# Fitting a nanobody to a charged and aromatic site on a DNA repair enzyme

The mostly helical site on this bacterial DNA alkylation repair enzyme posed a mixed chemical problem. Lysines and arginines lay among glutamates and exposed tryptophans, so a binder had to cover aromatic rings without stranding the charges beside them.

Target sequence: MVDTTAPQIVGDYLYQHQEKLPLLFNYLHSSDLWERRIAIVATWTFIKHDEFAPTLKIAKLLLGDKHDLIHKAIGWMLREVYKKDANICKNFLRENYTQLPRTTLRYAIERMPESERLRYLKKEF

Starting nanobody: QVQLVESGGGLVQSGDSLRLSCTASGRTDIIVEMGWYRQAPGKRRELVADIDINGYEYYADSVKGRFTISRDNTKDTVYLQMNSLKPEDTAVYYCNAFYFLDFEKYWGKGTQVTVSS

Predicted starting complex, target first:
Amino acid sequence: MVDTTAPQIVGDYLYQHQEKLPLLFNYLHSSDLWERRIAIVATWTFIKHDEFAPTLKIAKLLLGDKHDLIHKAIGWMLREVYKKDANICKNFLRENYTQLPRTTLRYAIERMPESERLRYLKKEF
Amino acid sequence: QVQLVESGGGLVQSGDSLRLSCTASGRTDIIVEMGWYRQAPGKRRELVADIDINGYEYYADSVKGRFTISRDNTKDTVYLQMNSLKPEDTAVYYCNAFYFLDFEKYWGKGTQVTVSS
């Protein structure tokens, strides 16, 4: 059974001990899918405090992951960034566009106005 | 399998209040976020408000200060208190639930809210 407790515990700990952020490398390189989910979802705590760099760094490192649940998790975290600061999210999408899984892109842009969302889907930004 | 059932819609006059509720059932795994969207005729479905499992609330600009979202995690139920209703709030209101296991949103069938001037 999966719950959000482990990512939030890890995220809260790392927020209080930011010199230990590199511990996420243990999770993002894991062969265990659930540990790779922790690596990206743990950054949610930072987003809630308006700190986006951990999310953007981990998201970029996980863009090559082949699992659909990781594509969705990255997309979800980018959507959370968008809710806080749309330009930061948009810059990430533009800079990494060719490496984004389509699912990740669709999740990340869900809150955009329809005309802008369609431009991102077609790479017309 | 997942069912979301909205209630509380109706016909009211401008300035009135309504309280919507929505209960999710059919799964026992964690719901990370519950929310309300609305769709007026000829328009795209738009976000009204959502609330995550930790109680963080997000509102569309058009409803800030008038609408309040809340959530009862023990009942998998989300509420929308809609105050100072305006005719432009007229729409079908859809509940959703976003589940952690599959990162998917599930939708209710909607409840009509009509605000006459």

All structures and binding outcomes here were computed, and none was measured. Residues are numbered sequentially along each chain, without an antibody numbering scheme. Each round made swaps in the current lead, initially the starting nanobody, and was judged against it.

## Round 1: Y58E/D102A

The binder's Tyr58, in CDR2, rested against target Lys83, while Asp102 in CDR3 only grazed target Leu69 and Lys72. The predicted verdict on Y58E/D102A was a large loss.

No reliable pose emerged. Glutamate might have paired with lysine, but perhaps could not replace the ring's flat surface; the alanine may also have contributed.

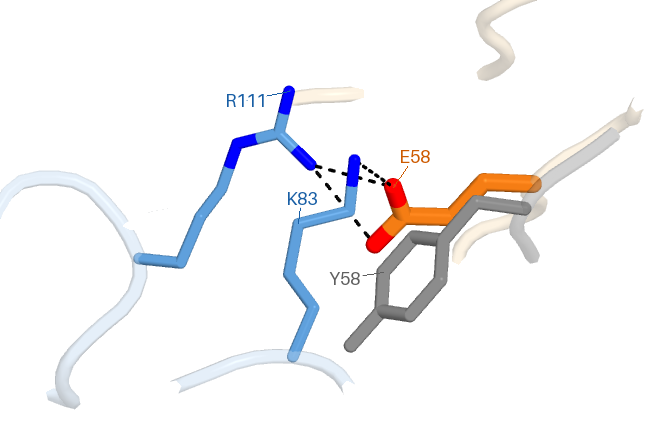
Y58E near target Lys83 and Arg111, with the old side chain gray, the new one orange and target residues blue. Here and below, any dashes link polar atoms that lie close in one sampled model; the text follows the consensus of the predictions, so the two can differ.

## Round 2: E33W/D52M

Glu33 in CDR1 formed salt bridges with target Lys83 and Arg111, despite lying near the like-charged Glu80. Asp52 in CDR2 lay against target Trp44. For E33W/D52M, the computed call was much weaker binding.

The model found no convincing placement. Removing two acids beside a basic patch was a plausible cause, as was the added bulk.

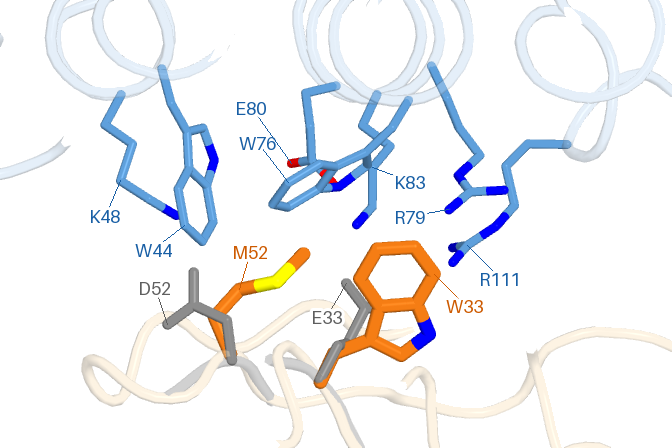
E33W/D52M laid onto the earlier design's pose, near target Trp44, Glu80, Lys83 and Arg111.

## Round 3: I53Y

Ile53 in CDR2 made only glancing contact with target Gln8. The I53Y variant was predicted to engage the target far less strongly than the current lead.

Its pose was uncertain, and so slight an original contact did not explain the loss.

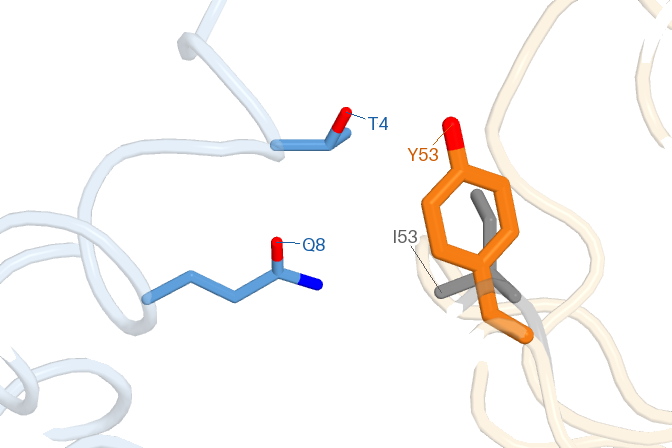
I53Y near target Thr4 and Gln8.

## Round 4: D52W/Y58F

The binder's Asp52 and Tyr58 leaned on target Trp44 and Lys83, respectively. With D52W/Y58F, the complex was expected to be much less stable.

No dependable pose resulted. Tryptophan may have crowded the interface, although the missing tyrosine hydroxyl could not be cleared of blame.

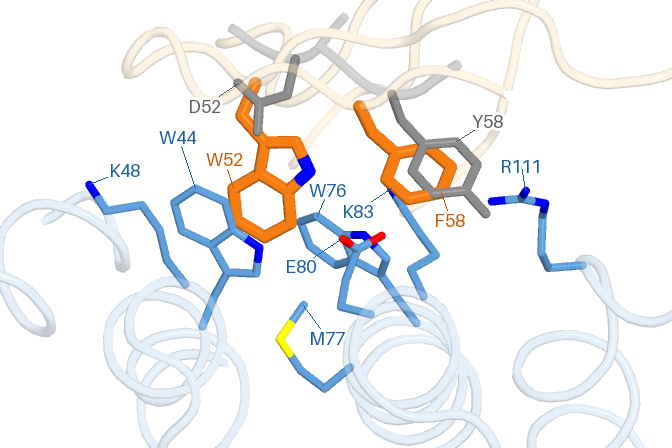
D52W/Y58F near target Trp44, Lys48, Glu80 and Lys83.

## Round 5: I53Y/F100Q

Ile53 skimmed target Gln8. Phe100 in CDR3 packed against the target's N-terminal stretch, Val41 and Trp76, and its backbone hydrogen-bonded to Arg37. When the binder carried I53Y/F100Q, its predicted affinity rose.

Gln100 kept the backbone bond and added hydrogen bonds to target Gln8 and the Thr4 backbone, while Tyr53 had no persistent contact. Since I53Y alone had fared badly, F100Q made the difference in this background, probably by supplying a polar partner where a ring offered none. The pair became the current lead.

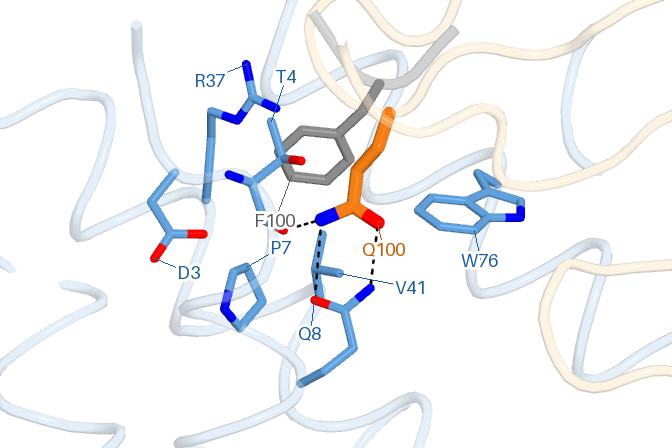
F100Q among target Thr4, Pro7, Gln8, Arg37 and Trp76.

## Round 6: E33Q

The binder's Glu33 paired with target Lys83 and Arg111, close to Glu80. The model indicated that E33Q weakened the interface.

Gln33 packed on target Trp44 and Trp76 and hydrogen-bonded to Trp76 and Glu80, and the binder's Tyr56 reached target Lys84. Because glutamine is nearly glutamate's shape, the swap mainly tested charge. The lost salt bridges apparently outweighed both the new contacts and the relief from repulsion.

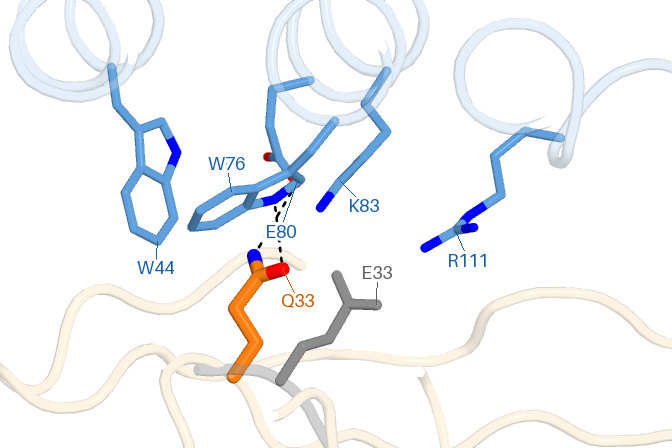
E33Q near target Trp44, Trp76, Glu80, Lys83 and Arg111.

## Round 7: D50T

Asp50 in CDR2 also formed salt bridges with target Lys83 and Arg111. D50T was judged a large loss in predicted binding.

Thr50 scarcely reached Arg111. The binder's Tyr53 gained a hydrogen bond to target Gln8, but Tyr58 left Lys83 and Leu101 lost its backbone bond to Arg37. Such distant changes suggested that Asp50 helped seat the whole nanobody.

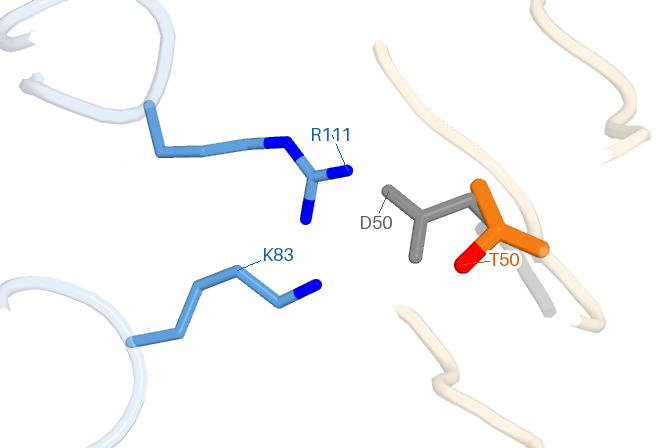
D50T beside target Lys83 and Arg111.

## Round 8: F98D/E104P

In CDR3, Phe98 lay on target Trp76 and Glu104 paired with target Lys72. The modelled call for F98D/E104P was sharply weakened binding.

No trustworthy pose was found. Aspartate was probably a poor cover for an indole ring, while proline removed a charge and may have distorted the loop.

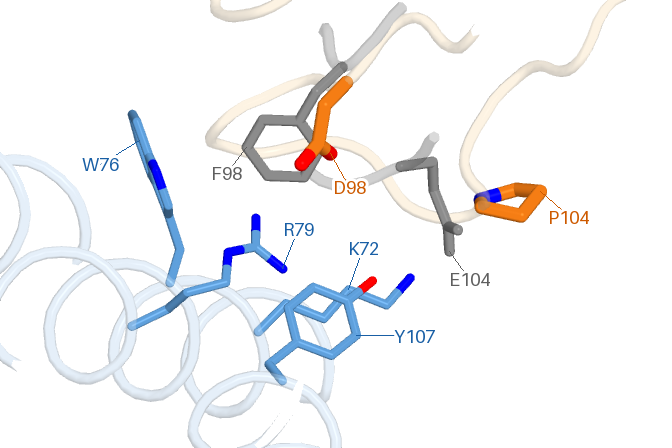
F98D/E104P laid onto the earlier design's pose, near target Lys72, Trp76, Arg79 and Tyr107.

## Round 9: F103L

Phe103 in CDR3 nestled among target Arg37, Val41, Leu69, Lys72, Ala73 and Trp76, with a backbone hydrogen bond to Tyr107. The F103L variant engaged the target more strongly in the prediction.

Leu103 kept all of these except Val41. The binder's Phe98 now also touched target Tyr107, and Asp102 gained a backbone bond to Lys72. A smaller hydrophobic group probably let the loop settle more closely. F103L joined the current lead.

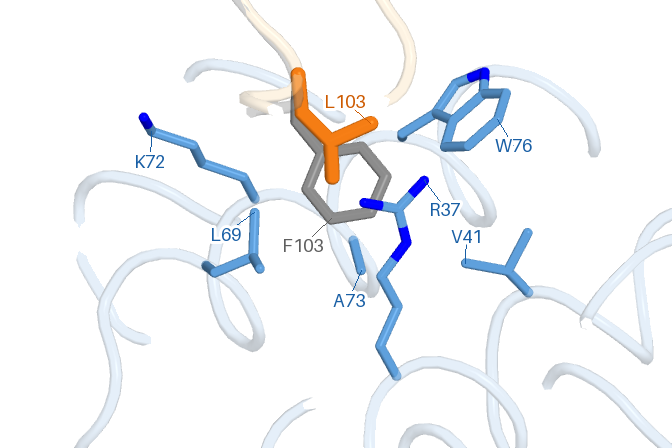
F103L among target Arg37, Val41, Leu69, Lys72, Ala73 and Trp76.

## Round 10: D50N/F98L

The binder's Asp50 bridged target Lys83 and Arg111, and Phe98 contacted Trp76 and Tyr107. Given D50N/F98L, the computed complex was far less stable.

The pose was unresolved. Losing the charge at position 50 fitted the threonine result, but losing the ring at 98 could have mattered too.

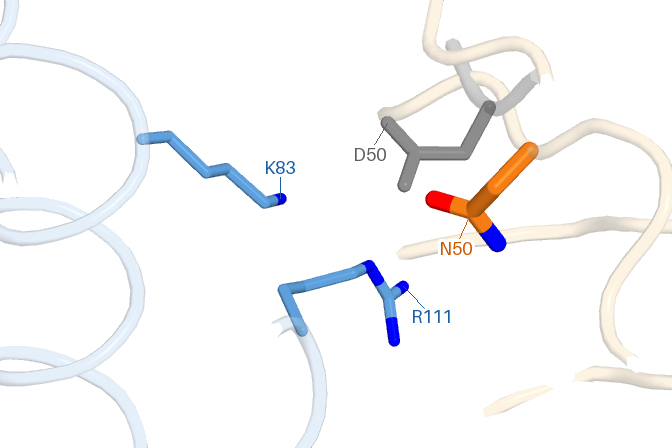
D50N beside target Lys83 and Arg111.

## Round 11: N54F/Y56D

In CDR2, Asn54 brushed target Gln8 and Lys48, and Tyr56 by now had no stable partner. With N54F/Y56D in place, the expected affinity increased.

Phe54 packed on target Gln8, Trp44 and Lys48, and Asp56 formed a salt bridge with Lys48. Lysine offers a greasy stem and a charged tip, so a ring and an acid plausibly suited it together, though neither was tested alone. The binder's Gln100 let go of target Thr4, and Asp52 came near the like-charged Glu80. Both swaps were carried forward.

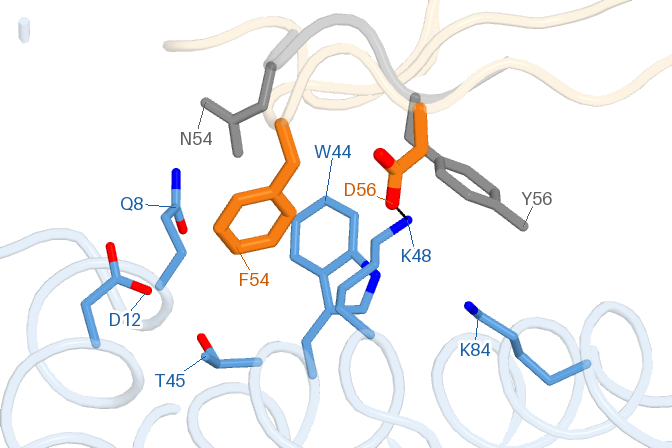
N54F/Y56D near target Gln8, Trp44, Lys48 and Lys84.

## Round 12: F54T/D102I

The binder's Phe54 covered target Gln8, Trp44 and Lys48, while the Asp102 backbone bonded to Lys72. According to the model, F54T/D102I weakened the interface.

Thr54 touched and hydrogen-bonded to Lys48 but left the other partners, and Ile102 only skirted target Leu69 and Lys72. Either the reduced packing or the missing backbone bond could have been responsible.

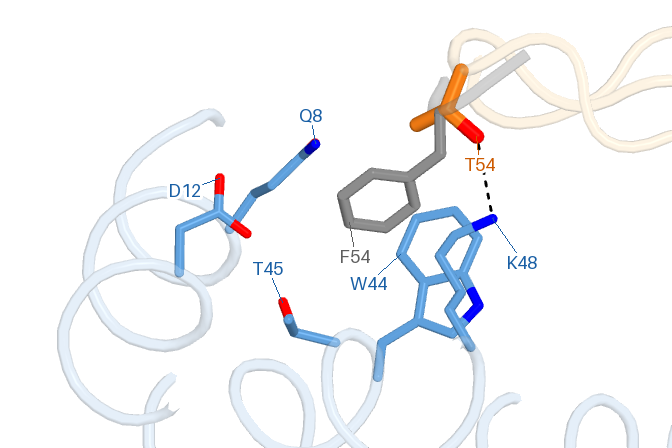
F54T near target Gln8, Trp44 and Lys48.

## Round 13: V32Q/D52L

Val32 in CDR1 touched target Trp44 and Trp76. The binder's Asp52 lay on Trp44, near Glu80, and now paired with Lys48. The computed verdict on V32Q/D52L was a loss.

Gln32 kept both tryptophans and hydrogen-bonded to target Gln8, while Leu52 kept only Trp44. The binder's Glu33 gained target Arg79 and Gln100 regained Thr4, but Glu33 and Asp50 both lost Lys83, and Phe54 left Trp44. The disrupted charge network probably cost more than the additions repaid.

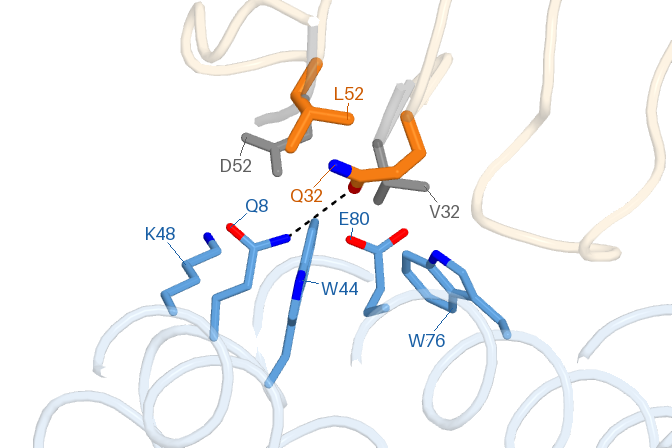
V32Q/D52L near target Gln8, Trp44, Lys48, Trp76 and Glu80.

## Round 14: V32A/E33K

The binder's Val32 met both target tryptophans, Trp44 and Trp76, and Glu33 bridged Lys83 and Arg111. Binding of V32A/E33K was predicted to be greatly weakened.

Ala32 retained only Trp76. Lys33 paired with target Glu80 but faced Arg79, Lys83 and Arg111, suggesting that the area's overall positive charge counted for more. The binder also lost its Asp50 bridge to Lys83, its Leu101 backbone bond to Arg37, and a hydrogen bond from framework Tyr37 to target Glu110.

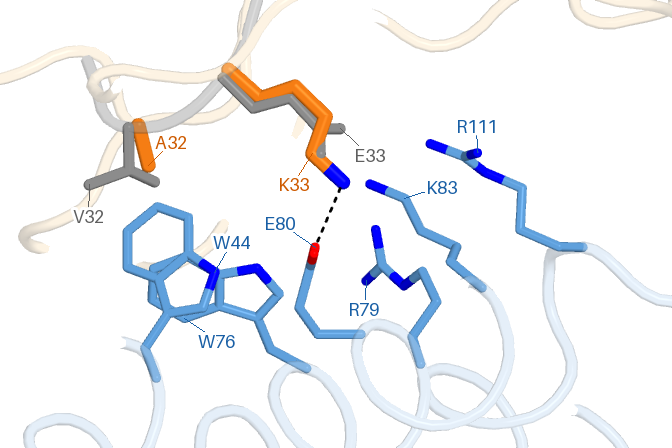
V32A/E33K near target Trp44, Trp76, Arg79, Glu80, Lys83 and Arg111.

## Round 15: E33R/Y58D

The binder's Glu33 paired with target Lys83 and Arg111, and Tyr58 lay along Lys83. The E33R/Y58D variant was modelled as engaging the target far less strongly.

Arg33 confronted both basic residues, and a new salt bridge from Asp58 to Arg111 evidently did not compensate. The binder's Gln100 touched target Thr4 again, but Asp50 lost Lys83, and framework Tyr37 and Leu47 lost Glu110 and Arg111, respectively.

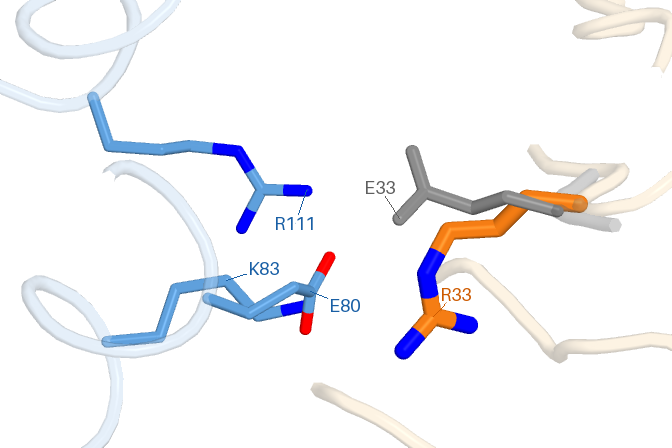
E33R near target Glu80, Lys83 and Arg111.

## Round 16: D56F/Q100Y

The binder's Asp56 paired with target Lys48, while Gln100 hydrogen-bonded to Gln8 and, through its backbone, to Arg37. With D56F/Q100Y, the complex was expected to be less stable.

Phe56 still touched Lys48, and Tyr100 packed on target Pro7, Arg37 and Trp76, keeping the backbone bond. Each ring had traded a specific polar interaction for packing, apparently a poor exchange overall.

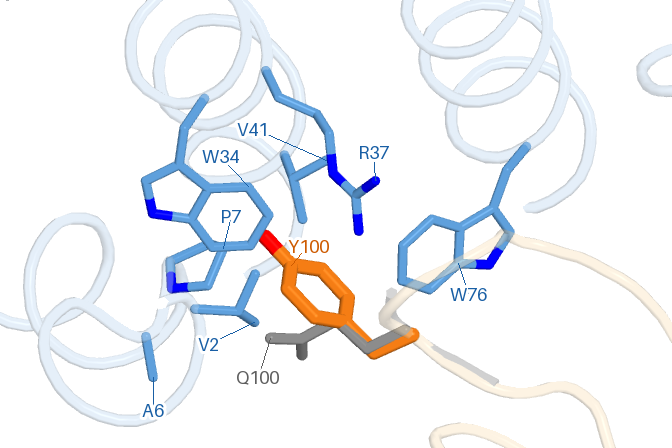
Q100Y near target Pro7, Trp34, Arg37, Val41 and Trp76.

## Round 17: Q100I

The side chain of the binder's Gln100 hydrogen-bonded to target Gln8. When the binder carried Q100I, its predicted affinity fell.

Ile100 kept the backbone bond to target Arg37 and packed on Thr4, Arg37 and Trp76, while neighboring Leu101 also reached Thr4. As with phenylalanine and tyrosine here, packing seemed unable to replace glutamine's hydrogen bonding.

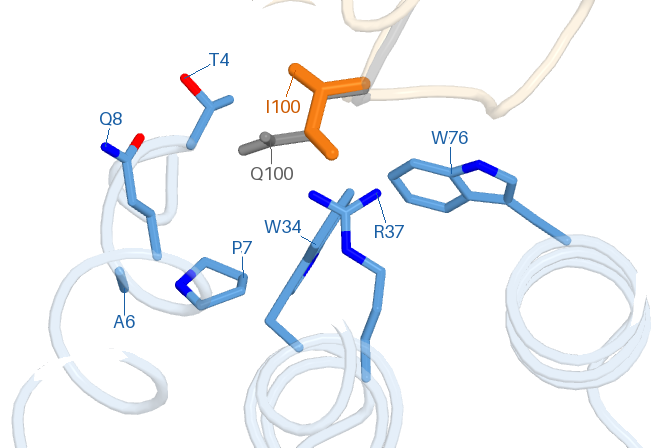
Q100I near target Thr4, Gln8, Arg37 and Trp76.

## Round 18: F98A/K105G

Phe98 packed on target Trp76 and Tyr107. Lys105, also in CDR3, paired with target Glu110 while lying near Arg79 and Arg111. The model indicated that F98A/K105G severely weakened the interface.

Neither replacement held a lasting contact, and the backbone bonds from the binder's Leu101, Asp102 and Leu103 disappeared. The removed side chains may have braced the loop, though their shares could not be separated.

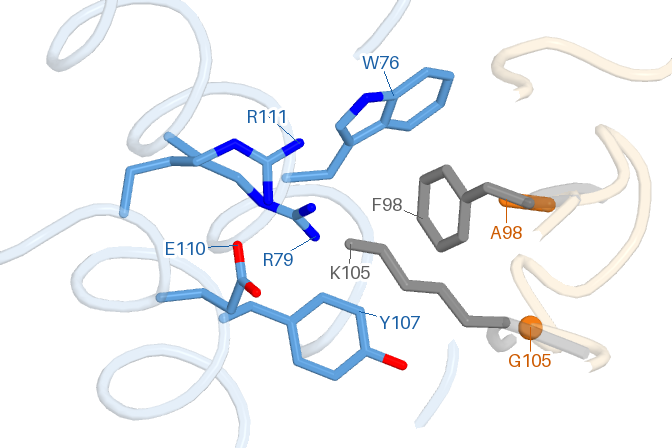
F98A/K105G near target Trp76, Arg79, Tyr107, Glu110 and Arg111.

## The resulting design

The best design was the lead from round 11, carrying I53Y/N54F/Y56D/F100Q/F103L. It was predicted to bind far better than the starting nanobody, with a confidently modelled interface in which Tyr53 now packed on target Gln8 and Trp44.

Final sequence: QVQLVESGGGLVQSGDSLRLSCTASGRTDIIVEMGWYRQAPGKRRELVADIDYFGDEYYADSVKGRFTISRDNTKDTVYLQMNSLKPEDTAVYYCNAFYQLDLEKYWGKGTQVTVSS

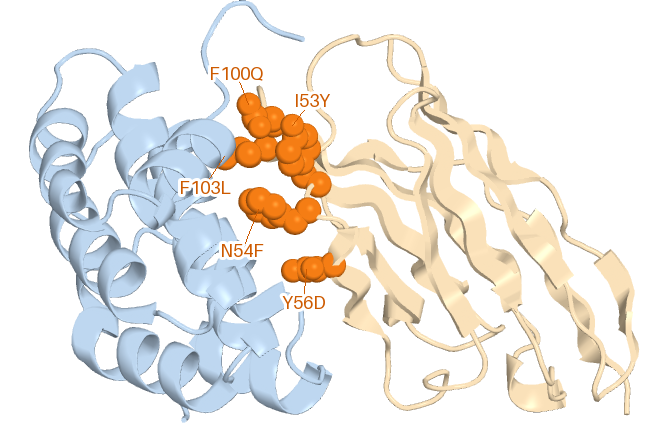
The final complex, with the target pale blue, the binder pale orange and side chains that differ from the start shown as orange spheres.

## What this target wants from a binder

The predictions favored acids at binder positions 33 and 50, facing target Lys83 and Arg111. Neutral swaps at either lowered predicted binding even on their own, and both variants with a base at 33 fared far worse.

In CDR3, they favored glutamine at 100 to hydrogen-bond with target Gln8, and leucine over phenylalanine at 103, beside Ala73 and Trp76. The loop's backbone bonds to target Arg37, Lys72 and Tyr107 appeared worth protecting.

Other preferences rested on combined swaps and were less certain: a ring at 54 with acids at 52 and 56 around target Trp44 and Lys48, Val32 and Phe98 against Trp76, Tyr58 along Lys83, and Glu104 and Lys105 opposite Lys72 and Glu110.

Above all, the predictions argued against stripping acids from the binder where it met the basic patch, or trading well-placed polar bonds for extra hydrophobic contact.